Mutations in a minibinder against bacterial single-stranded DNA-binding protein

The binder covered a surface of bacterial single-stranded DNA-binding protein made up of a short helix, a neighbouring strand and the loop that follows it. The binder itself was an 84-residue minibinder of two helices joined by a loop. All structures and outcomes were computed, so statements about binding describe the quality of a predicted interface and rest on no experiment.

Target sequence: MSGVNKVILVGRLGQEPEIRSTTSGQQVCTLSIATSETWTKDGNKEERTEWHRVVLWGRQAEIAHKYLKKGRLVYIEGKLQTRSWQDQQGQKRYTTEIVANNMQFLESMNSAPGRDMNEIPPINDTNDYYSGPSGYDSAPQQQRNNNNSQAFSSNSRPMDDDIPF

Starting binder: NRAIRIIRRLIRFYRRYIRYLRRLLRRLRRRYRAIKSSSKGKSKRAKKIARALRNMIMQVDAQLANAEKQRDKLERMLRRLERQ

Computed backbone of the complex, before any changes:
């Protein structure tokens, strides 16, 4: 094995996730993700948007379809993969996709796309947060039962660069 | 042989981590359902707690899916190495 094939994206969905099942019953979800760059050239602001085709398989496809919407900000880590196909005229065509290995949500479900994180409830006196890759710092107030607070405090995770902590 | 031992240890780690995430997810879902089904679930504070739980569930769902993908990748790698 030689070389590195790694893609990292932070961008927004340009349309609703598309999910389908293959003939073998595996689920696949396709995302269209936009990334944009801005810079100044001769005193003028310039902007370029790049569109990325991202493919998620199996459980990740289900989770992406369940929680992502057009306009949502998402973190994707994966690899480039090029597949060939024939068009209706018999010509060989190539499609380059990003096959996801890791996906992380960067916005809460109850905020509009592009809103900041200050709508997340404040951290109270409880330890029932889970620590996510986005750095959630709020926890729900718990008045009845605190059984899962110790699970939150024991957030040990693998040290693999493919798994966020 | 050394590579196989390392990969087996990583698979065991991910299996434990997946079990932990599944337990956490179950606890969060129970609490979310309890808040949403109670007569107190309509208060402003209860709605804040429910929103926080929903966001935590979303994040754990993603972490679990990522961990399962990594475990499957390692298991495929192990199978290839054991055939050599």
């Amino acid at each position: 094995m030689s070389g590195v094939n790694k893609v990292i994206l932070v961008g927004r969905l340009g349309q609703e996730p598309e999910i389908r099942s293959t003939t073998s019953g595996q689920q696949v979800c396709t995302l269209s993700i936009a990334t944009s760059e801005t810079w100044t050239k001769d005193g003028n602001k310039e902007e370029r948007t790049e569109w990325h085709r991202v493919v998620l398989w199996g459980r990740q496809a289900e989770i992406a379809h369940k929680y992502l919407k057009k306009g949502r900000l998402v973190y994707i880590e994966g690899k480039l993969q090029t597949r060939s196909w024939q068009d209706q005229q018999g010509q060989k065509r190539y499609t380059t996709e990003i096959v996801a290995n890791n996906m992380q949500f960067l916005e809460s479900m109850n905020s509009a796309p592009g809103r900041d994180m200050n709508e997340i409830p404040p951290i109270n006196d409880t330890n029932d947060y889970y620590s996510g890759p986005s750095g959630y710092d709020s926890a729900p107030q718990q008045q009845r039962n605190n059984n899962n607070s110790q699970a939150f405090s024991s957030n040990s995770r693998p040290m693999d660069d493919d798994i966020p902590f | 042989n050394r590579a196989i031992r390392i990969i087996r240890r990583l698979i065991r780690f991910y299996r434990r981590y997946i079990r932990y995430l599944r337990r956490l997810l179950r606890r969060l879902r129970r609490r979310y359902r309890a808040i949403k089904s109670s007569s107190k679930g309509k208060s402003k504070r209860a709605k804040k707690i429910a929103r926080a739980l929903r966001n935590m569930i979303m994040q754990v769902d993603a972490q679990l899916a990522n961990a399962e993908k990594q475990r499957d990748k390692l298991e495929r790698m192990l199978r290839r190495l054991e055939r050599q």

In the starting model, most contacts came from the binder's second helix. Its Met58 lay against target Tyr67, Phe105 and Met109, with binder Arg54 and Ala62 on either side. Binder Asp61 formed a hydrogen bond with target Tyr67 and a salt bridge with target Lys66, while binder Asn55, Gln59, Asn66 and Lys69 hydrogen-bonded to the target backbone. On the first helix, Tyr14 and Tyr17 touched target Pro158 and Arg157, respectively. Every mutation was in the binder, and each design was made from and compared with the running best, initially the starting sequence.

(1) With lysine in place of Arg31 and histidine in place of Arg45, predicted binding was reduced. Neither position, one on each helix, had a steady contact with the target before or after mutation. The binder took up a different pose, but the local contacts did not explain the loss, and the mutations were discarded.

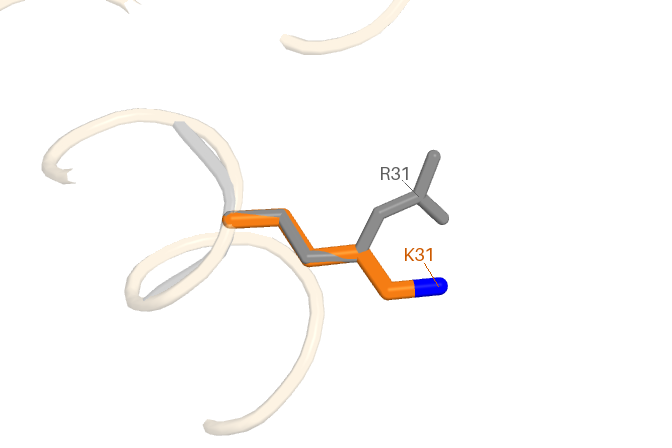
Lysine (orange) in place of binder Arg31 (gray), with the old binder laid onto the new pose; target residues, blue in the close-ups, were too distant to be drawn here. Here and below, any dashes link polar atoms that lie close in one sampled model; the description keeps to bonds found in a majority of the models.

(2) Glutamate in place of Arg31 and valine in place of Asn66 greatly reduced predicted binding. Asn66, on the second helix, had hydrogen-bonded to target Gln60 and Asn102 and to the backbone of Met103, whereas Arg31 had no regular partner. The variant could not be placed on the target with confidence. A valine side chain cannot make the hydrogen bonds of an amide, which was the likelier cause, although the charge reversal at position 31 may have contributed. Neither mutation was kept.

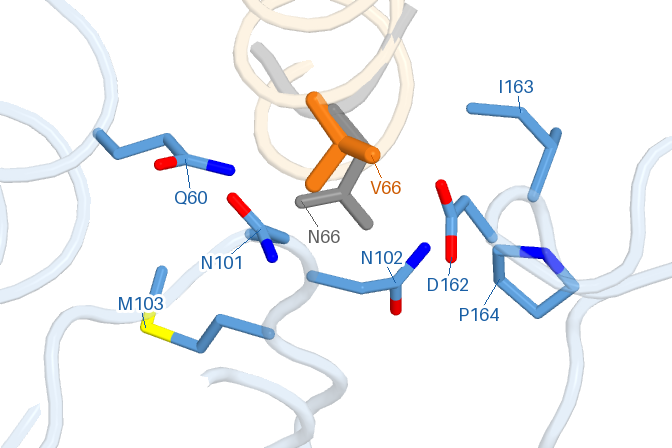
Valine in place of binder Asn66, overlaid on the earlier pose near target Gln60, Asn101, Asn102 and Met103.

(3) Glutamate in place of Leu53, together with isoleucine in place of Ala67, left predicted binding sharply reduced. Neither second-helix residue had held a steady target contact, and the variant had no reliable pose, so contacts offered no explanation. A charge at a hydrophobic position, or a β-branched residue replacing helix-favoring alanine, may have unsettled the binder's own fold. The pair was dropped.

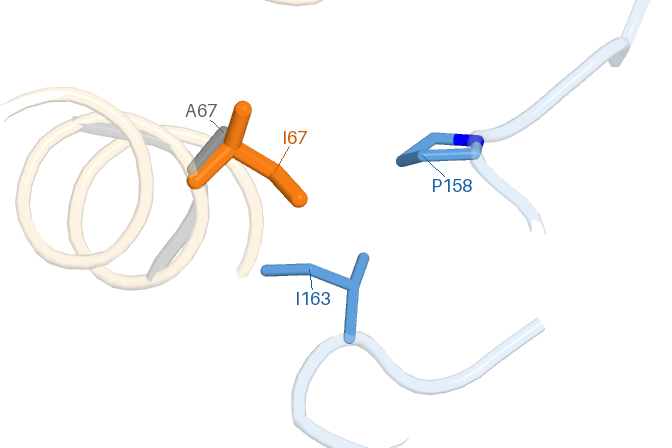
Isoleucine in place of binder Ala67, overlaid on the earlier pose with target Pro158 and Ile163.

(4) For phenylalanine in place of Leu24 and leucine in place of Ile49, predicted binding was reduced. The original residues, on the first and second helices respectively, had not consistently touched the target, and the variant's placement was uncertain. Both mutations preserved hydrophobicity while altering shape, so disturbed packing between the helices was one possible cause. The design was set aside.

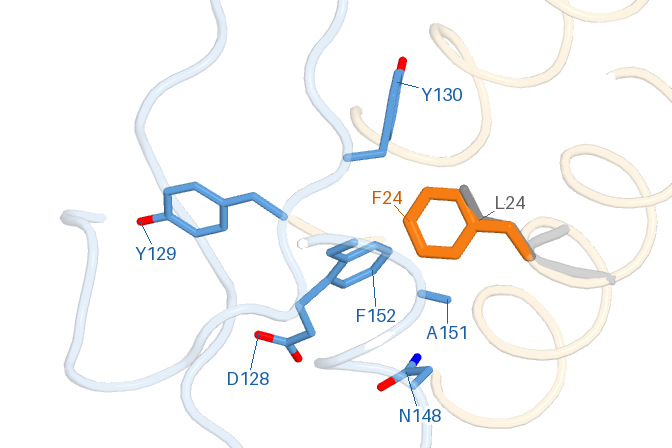
Phenylalanine in place of binder Leu24, overlaid on the earlier pose near target Tyr129, Tyr130 and Phe152.

(5) Lysine in place of Tyr20 and alanine in place of Gln63 reduced predicted binding. Tyr20 on the first helix and Gln63 on the second had both lacked stable target contacts, and no dependable pose emerged for the variant. The interface gave no reason for the result, and the starting sequence remained the running best.

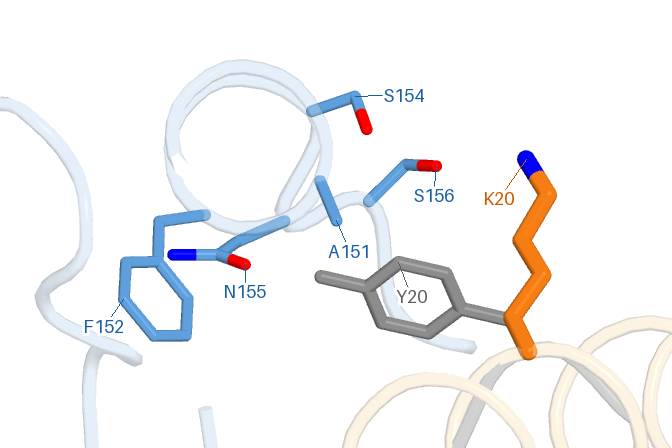
Lysine in place of binder Tyr20, overlaid on the earlier pose near target Phe152, Ser154 and Asn155.

(6) With histidine in place of Phe13 and arginine in place of Lys47, predicted binding was improved. Phe13 on the first helix had no steady partner, but His13 rested against target Met159 in a shifted pose. Position 47 on the second helix stayed out of regular contact. The meeting of the imidazole ring with a flexible methionine side chain may have helped, though the mutations were not tested separately. Both were carried forward in the new running best.

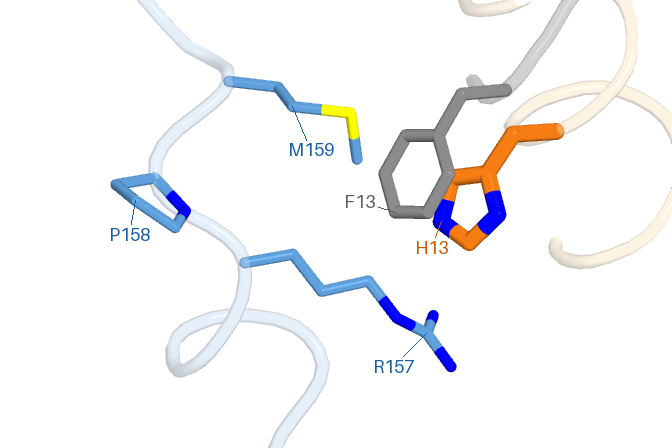
Histidine in place of binder Phe13, with target Arg157, Pro158 and Met159.

(7) Phenylalanine in place of Arg54 and methionine in place of Ala62 improved predicted binding. Both sat on the second helix, one turn to either side of Met58. Arg54 had touched target Met109 and hydrogen-bonded to Asn110; in the different pose now adopted, Phe54 lay against target Tyr67, Met109 and Ile120. Ala62 had reached only target Phe105, whereas Met62 also met Gln60, Ile63, Ala64 and Met103, spanning the target's helix and strand. Fuller coverage of this largely nonpolar surface probably outweighed the lost hydrogen bond, although the share of each mutation was unknown. This design became the running best.

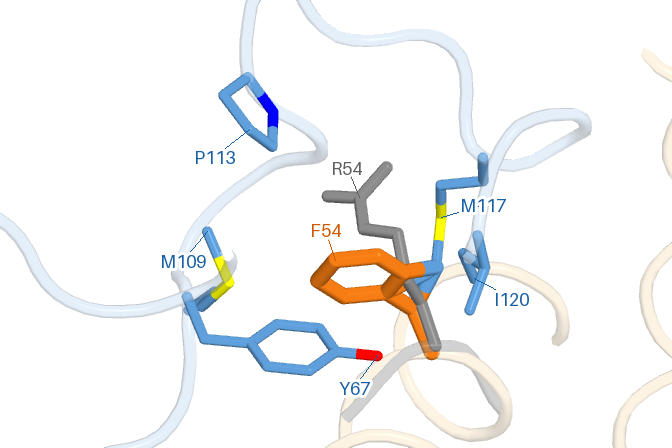
Phenylalanine in place of binder Arg54, shown in the new pose with target Tyr67, Met109, Pro113, Met117 and Ile120.

(8) Histidine in place of Lys42 and arginine in place of Lys48 left predicted binding essentially unchanged. Position 42 lay in the binder's loop and position 48 early in its second helix, and neither engaged the target steadily in either form. The pose shifted, and the mutations were not retained.

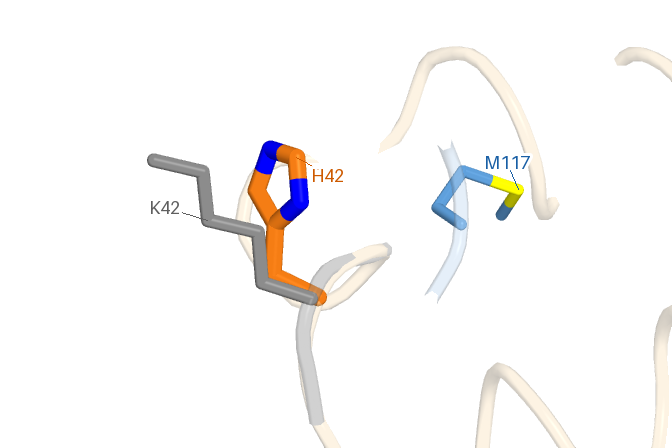
Histidine in place of binder Lys42, shown in the new pose with target Met117.

(9) When leucine in place of Tyr17 was paired with histidine in place of Lys42, predicted binding was about the same. Tyr17 had touched the target in the starting model but no longer did so reliably in the running best. Neither new residue gained a contact as the pose shifted, so there was apparently little to lose at either site. The running best stood.

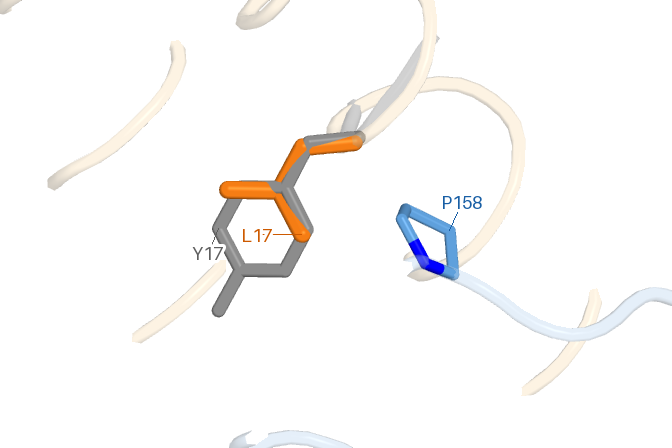
Leucine in place of binder Tyr17, shown in the new pose with target Pro158.

(10) Histidine in place of Lys42 and lysine in place of Gln63 made no appreciable difference to predicted binding. Although position 63 directly followed Met62, neither glutamine nor lysine there found a lasting target partner, and the loop residue also remained free in the shifted pose. Consecutive helical residues point about 100 degrees apart, which may explain why a charge was tolerated so near the interface. The pair was not kept.

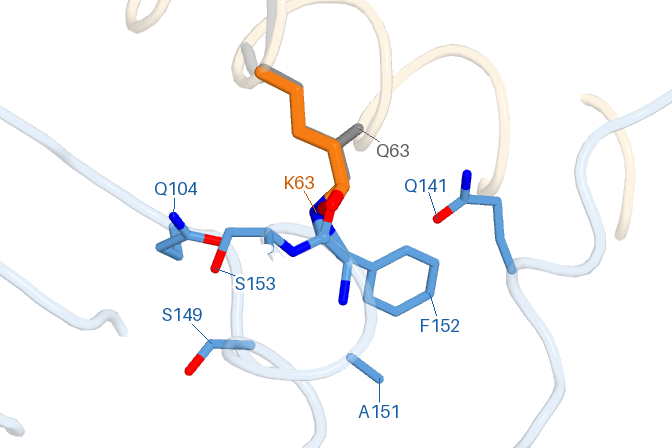
Lysine in place of binder Gln63, shown in the new pose near target Gln104, Gln141 and Phe152.

(11) With leucine in place of Tyr17 and methionine in place of Ala52, predicted binding was effectively unchanged. The pose moved somewhat, but neither position had steady target contacts before or after. Unlike Met62 on the same helix, Met52 found no target surface to cover, suggesting that hydrophobic bulk helped only where it faced the target. Neither mutation was adopted.

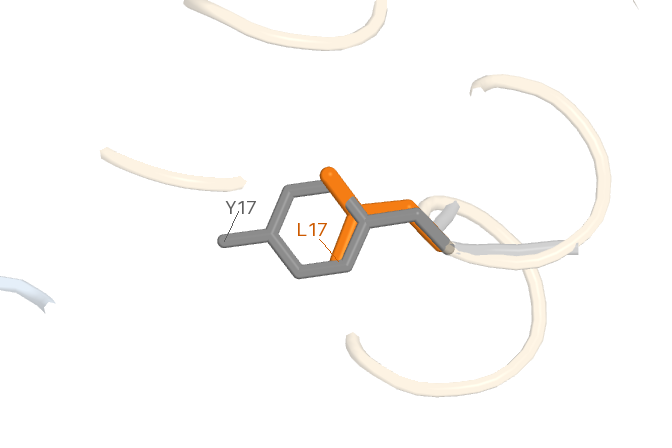
Leucine in place of binder Tyr17, shown in the new pose with no target residue near enough to draw.

(12) Alanine in place of Gly41, combined with lysine in place of Gln63, left predicted binding much as it was. Alanine allows fewer backbone conformations than glycine, but the loop appeared to accept it. Both positions remained without stable target contacts in a shifted pose, and the running best was retained.

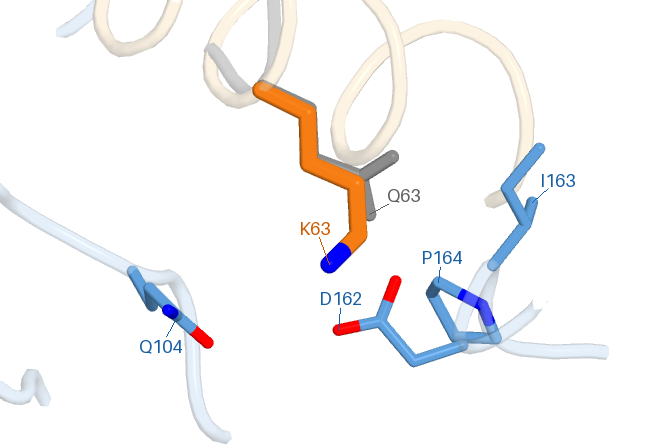
Lysine in place of binder Gln63, shown in the new pose with target Gln104, Asp162, Ile163 and Pro164.

(13) For histidine in place of Lys36 and phenylalanine in place of Asn55, predicted binding was about unchanged. Lys36, late in the first helix, had no regular partner, whereas His36 touched target Ile120 and hydrogen-bonded to its backbone. On the second helix, Asn55 had lain against target Ser108 and bonded to the backbone of Met109; Phe55 contacted Glu107 and Ser108 but gave up that bond. The pose shifted, and binder Gln59 also lost its hydrogen bond to the backbone of target Phe105. Gains and losses may have cancelled, and the design was not carried forward.

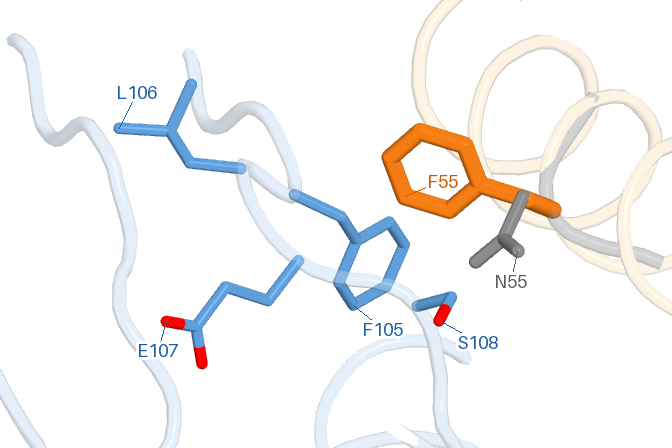
Phenylalanine in place of binder Asn55, shown in the new pose with target Phe105, Leu106, Glu107 and Ser108.

(14) Tyrosine in place of Phe54 and glutamate in place of Ala65 greatly reduced predicted binding. With these two second-helix mutations the binder took a different pose, in which Tyr54 retained target Tyr67 and Met109 but lost Ile120. Ala65 had sat against target Arg59 and Gln60; Glu65 touched these and Ile63 as well, yet formed no salt bridge with the arginine. A hydroxyl at a nonpolar patch, or a larger, charged residue pressed against the target helix, could each have been costly. Their effects were not separated, and both were discarded.

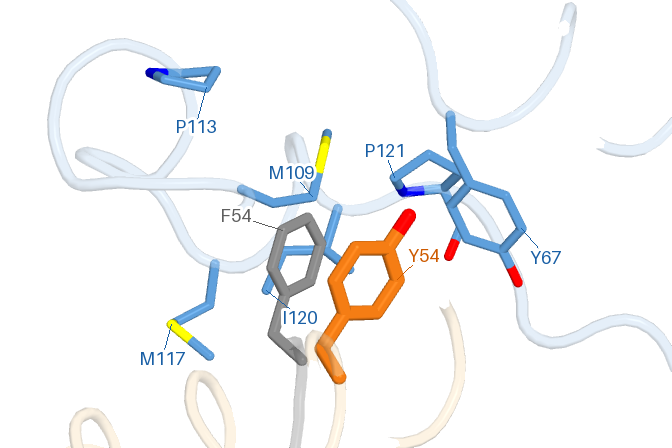
Tyrosine in place of binder Phe54, near target Tyr67, Met109, Met117 and Ile120.

(15) Leucine in place of Tyr17 and phenylalanine in place of Tyr20 left predicted binding essentially unchanged. Neither first-helix position contacted the target steadily, before or after a shift in pose. Both tyrosine hydroxyls therefore seemed dispensable in this setting, and the running best stayed as it was.

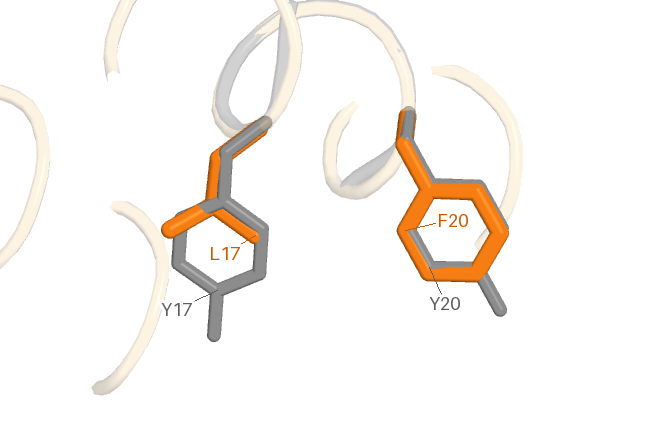
Phenylalanine in place of binder Tyr20 and leucine in place of Tyr17, shown in the new pose with no target residue within drawing range.

(16) With arginine in place of Tyr32 and threonine in place of Met62, predicted binding was strongly reduced. Tyr32 on the first helix had rested on target Ile120, whereas Arg32 only grazed Ile123 in a different pose. Thr62 kept target Met103 and Phe105 on the strand but lost Gln60, Ile63 and Ala64 on the helix. Threonine was probably too short to span the two elements, and arginine a poor substitute for an aromatic ring against isoleucine. Either loss could have dominated, and neither mutation was kept.

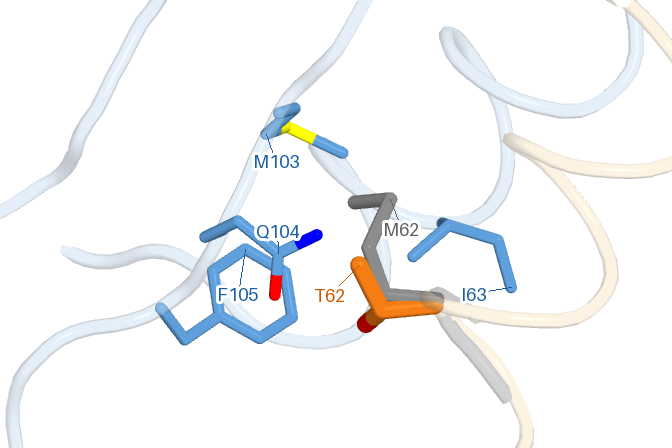
Threonine in place of binder Met62, shown in the new pose with target Ile63, Met103, Gln104 and Phe105.

(17) Glutamine in place of Arg26 and asparagine in place of Arg29 had no clear effect on predicted binding. On the first helix, Arg26 had no steady partner, while Arg29 had touched target Ile123 and lain near the similarly positive Lys66. Neither replacement engaged the target, and in the shifted pose binder Asp61 lost both its packing and its hydrogen bond with target Tyr67. Relief of charge repulsion may have offset the lost contacts. The mutations were not adopted.

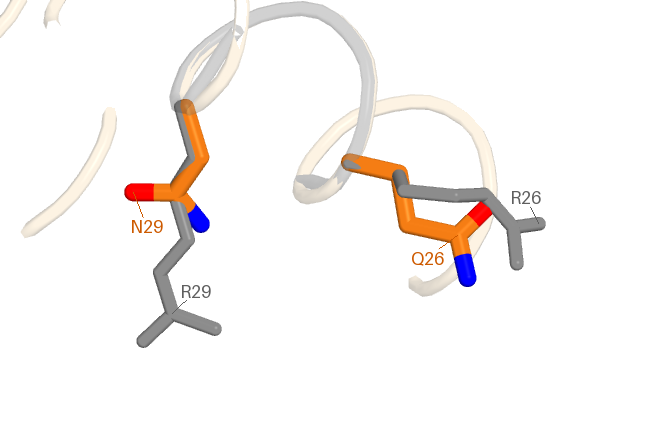
Asparagine in place of binder Arg29 and glutamine in place of Arg26, shown in the new pose with no target residue close enough to draw.

(18) With tryptophan in place of Ile4 and methionine in place of Leu81, predicted binding was about the same. These positions lay near the two ends of the binder chain and made no lasting target contact in either form, which was consistent with the outcome. The pose shifted, and the running best was kept.

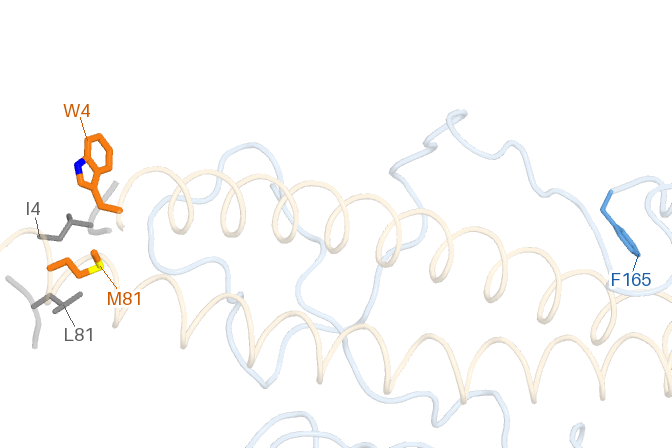
Methionine in place of binder Leu81 and tryptophan in place of Ile4, with target Phe165.

The best design overall was design 7, which carried histidine in place of Phe13, arginine in place of Lys47, phenylalanine in place of Arg54 and methionine in place of Ala62. Its predicted binding was greatly improved over the start, and its interface was modelled with confidence. His13 no longer had a steady target contact in this model, nor did Arg47 have one, so their contribution remained uncertain.

Final binder: NRAIRIIRRLIRHYRRYIRYLRRLLRRLRRRYRAIKSSSKGKSKRARKIARALFNMIMQVDMQLANAEKQRDKLERMLRRLERQ

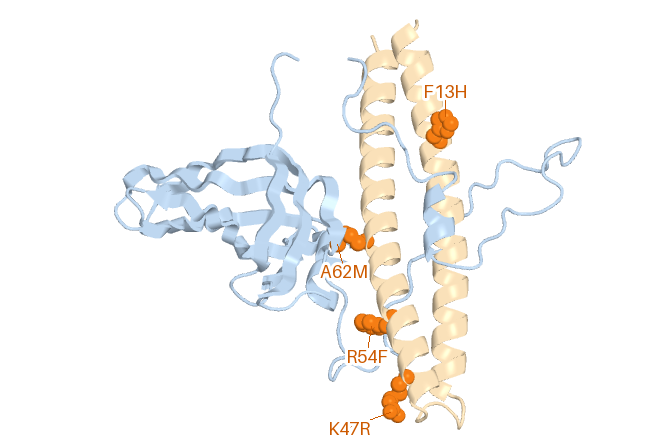
The whole final complex, with the target in pale blue, the binder in pale orange and the side chains that differ from the start as orange spheres.

The predictions favored a binder whose second helix presented large hydrophobic side chains at positions 54, 58 and 62. These were an aromatic ring at 54 against target Tyr67, Met109 and Ile120, methionine at 58 against Tyr67, Phe105 and Met109, and a long, flexible methionine at 62 between the target's helix and strand. Binder Tyr32 extended this patch over target Ile120, and a small alanine at 65 suited the close approach to target Arg59 and Gln60.

Around that core, the favored model placed polar side chains. Binder Asn66 bonded to target Gln60, Asn102 and the Met103 backbone, and binder Asn55, Gln59 and Lys69 supplied further bonds to the target backbone. Binder Asp61 paired with target Tyr67, and binder Glu68 with target Arg59. Because mutations came in pairs, the changes to avoid were inferred: loss of the amide at 66, a short polar residue at 62, a charge at 32 or 65, and a hydroxyl on the ring at 54. Mutations away from the interface were often neutral, but several reduced the starting design's predicted binding, so lack of a target contact did not make a position safe to change.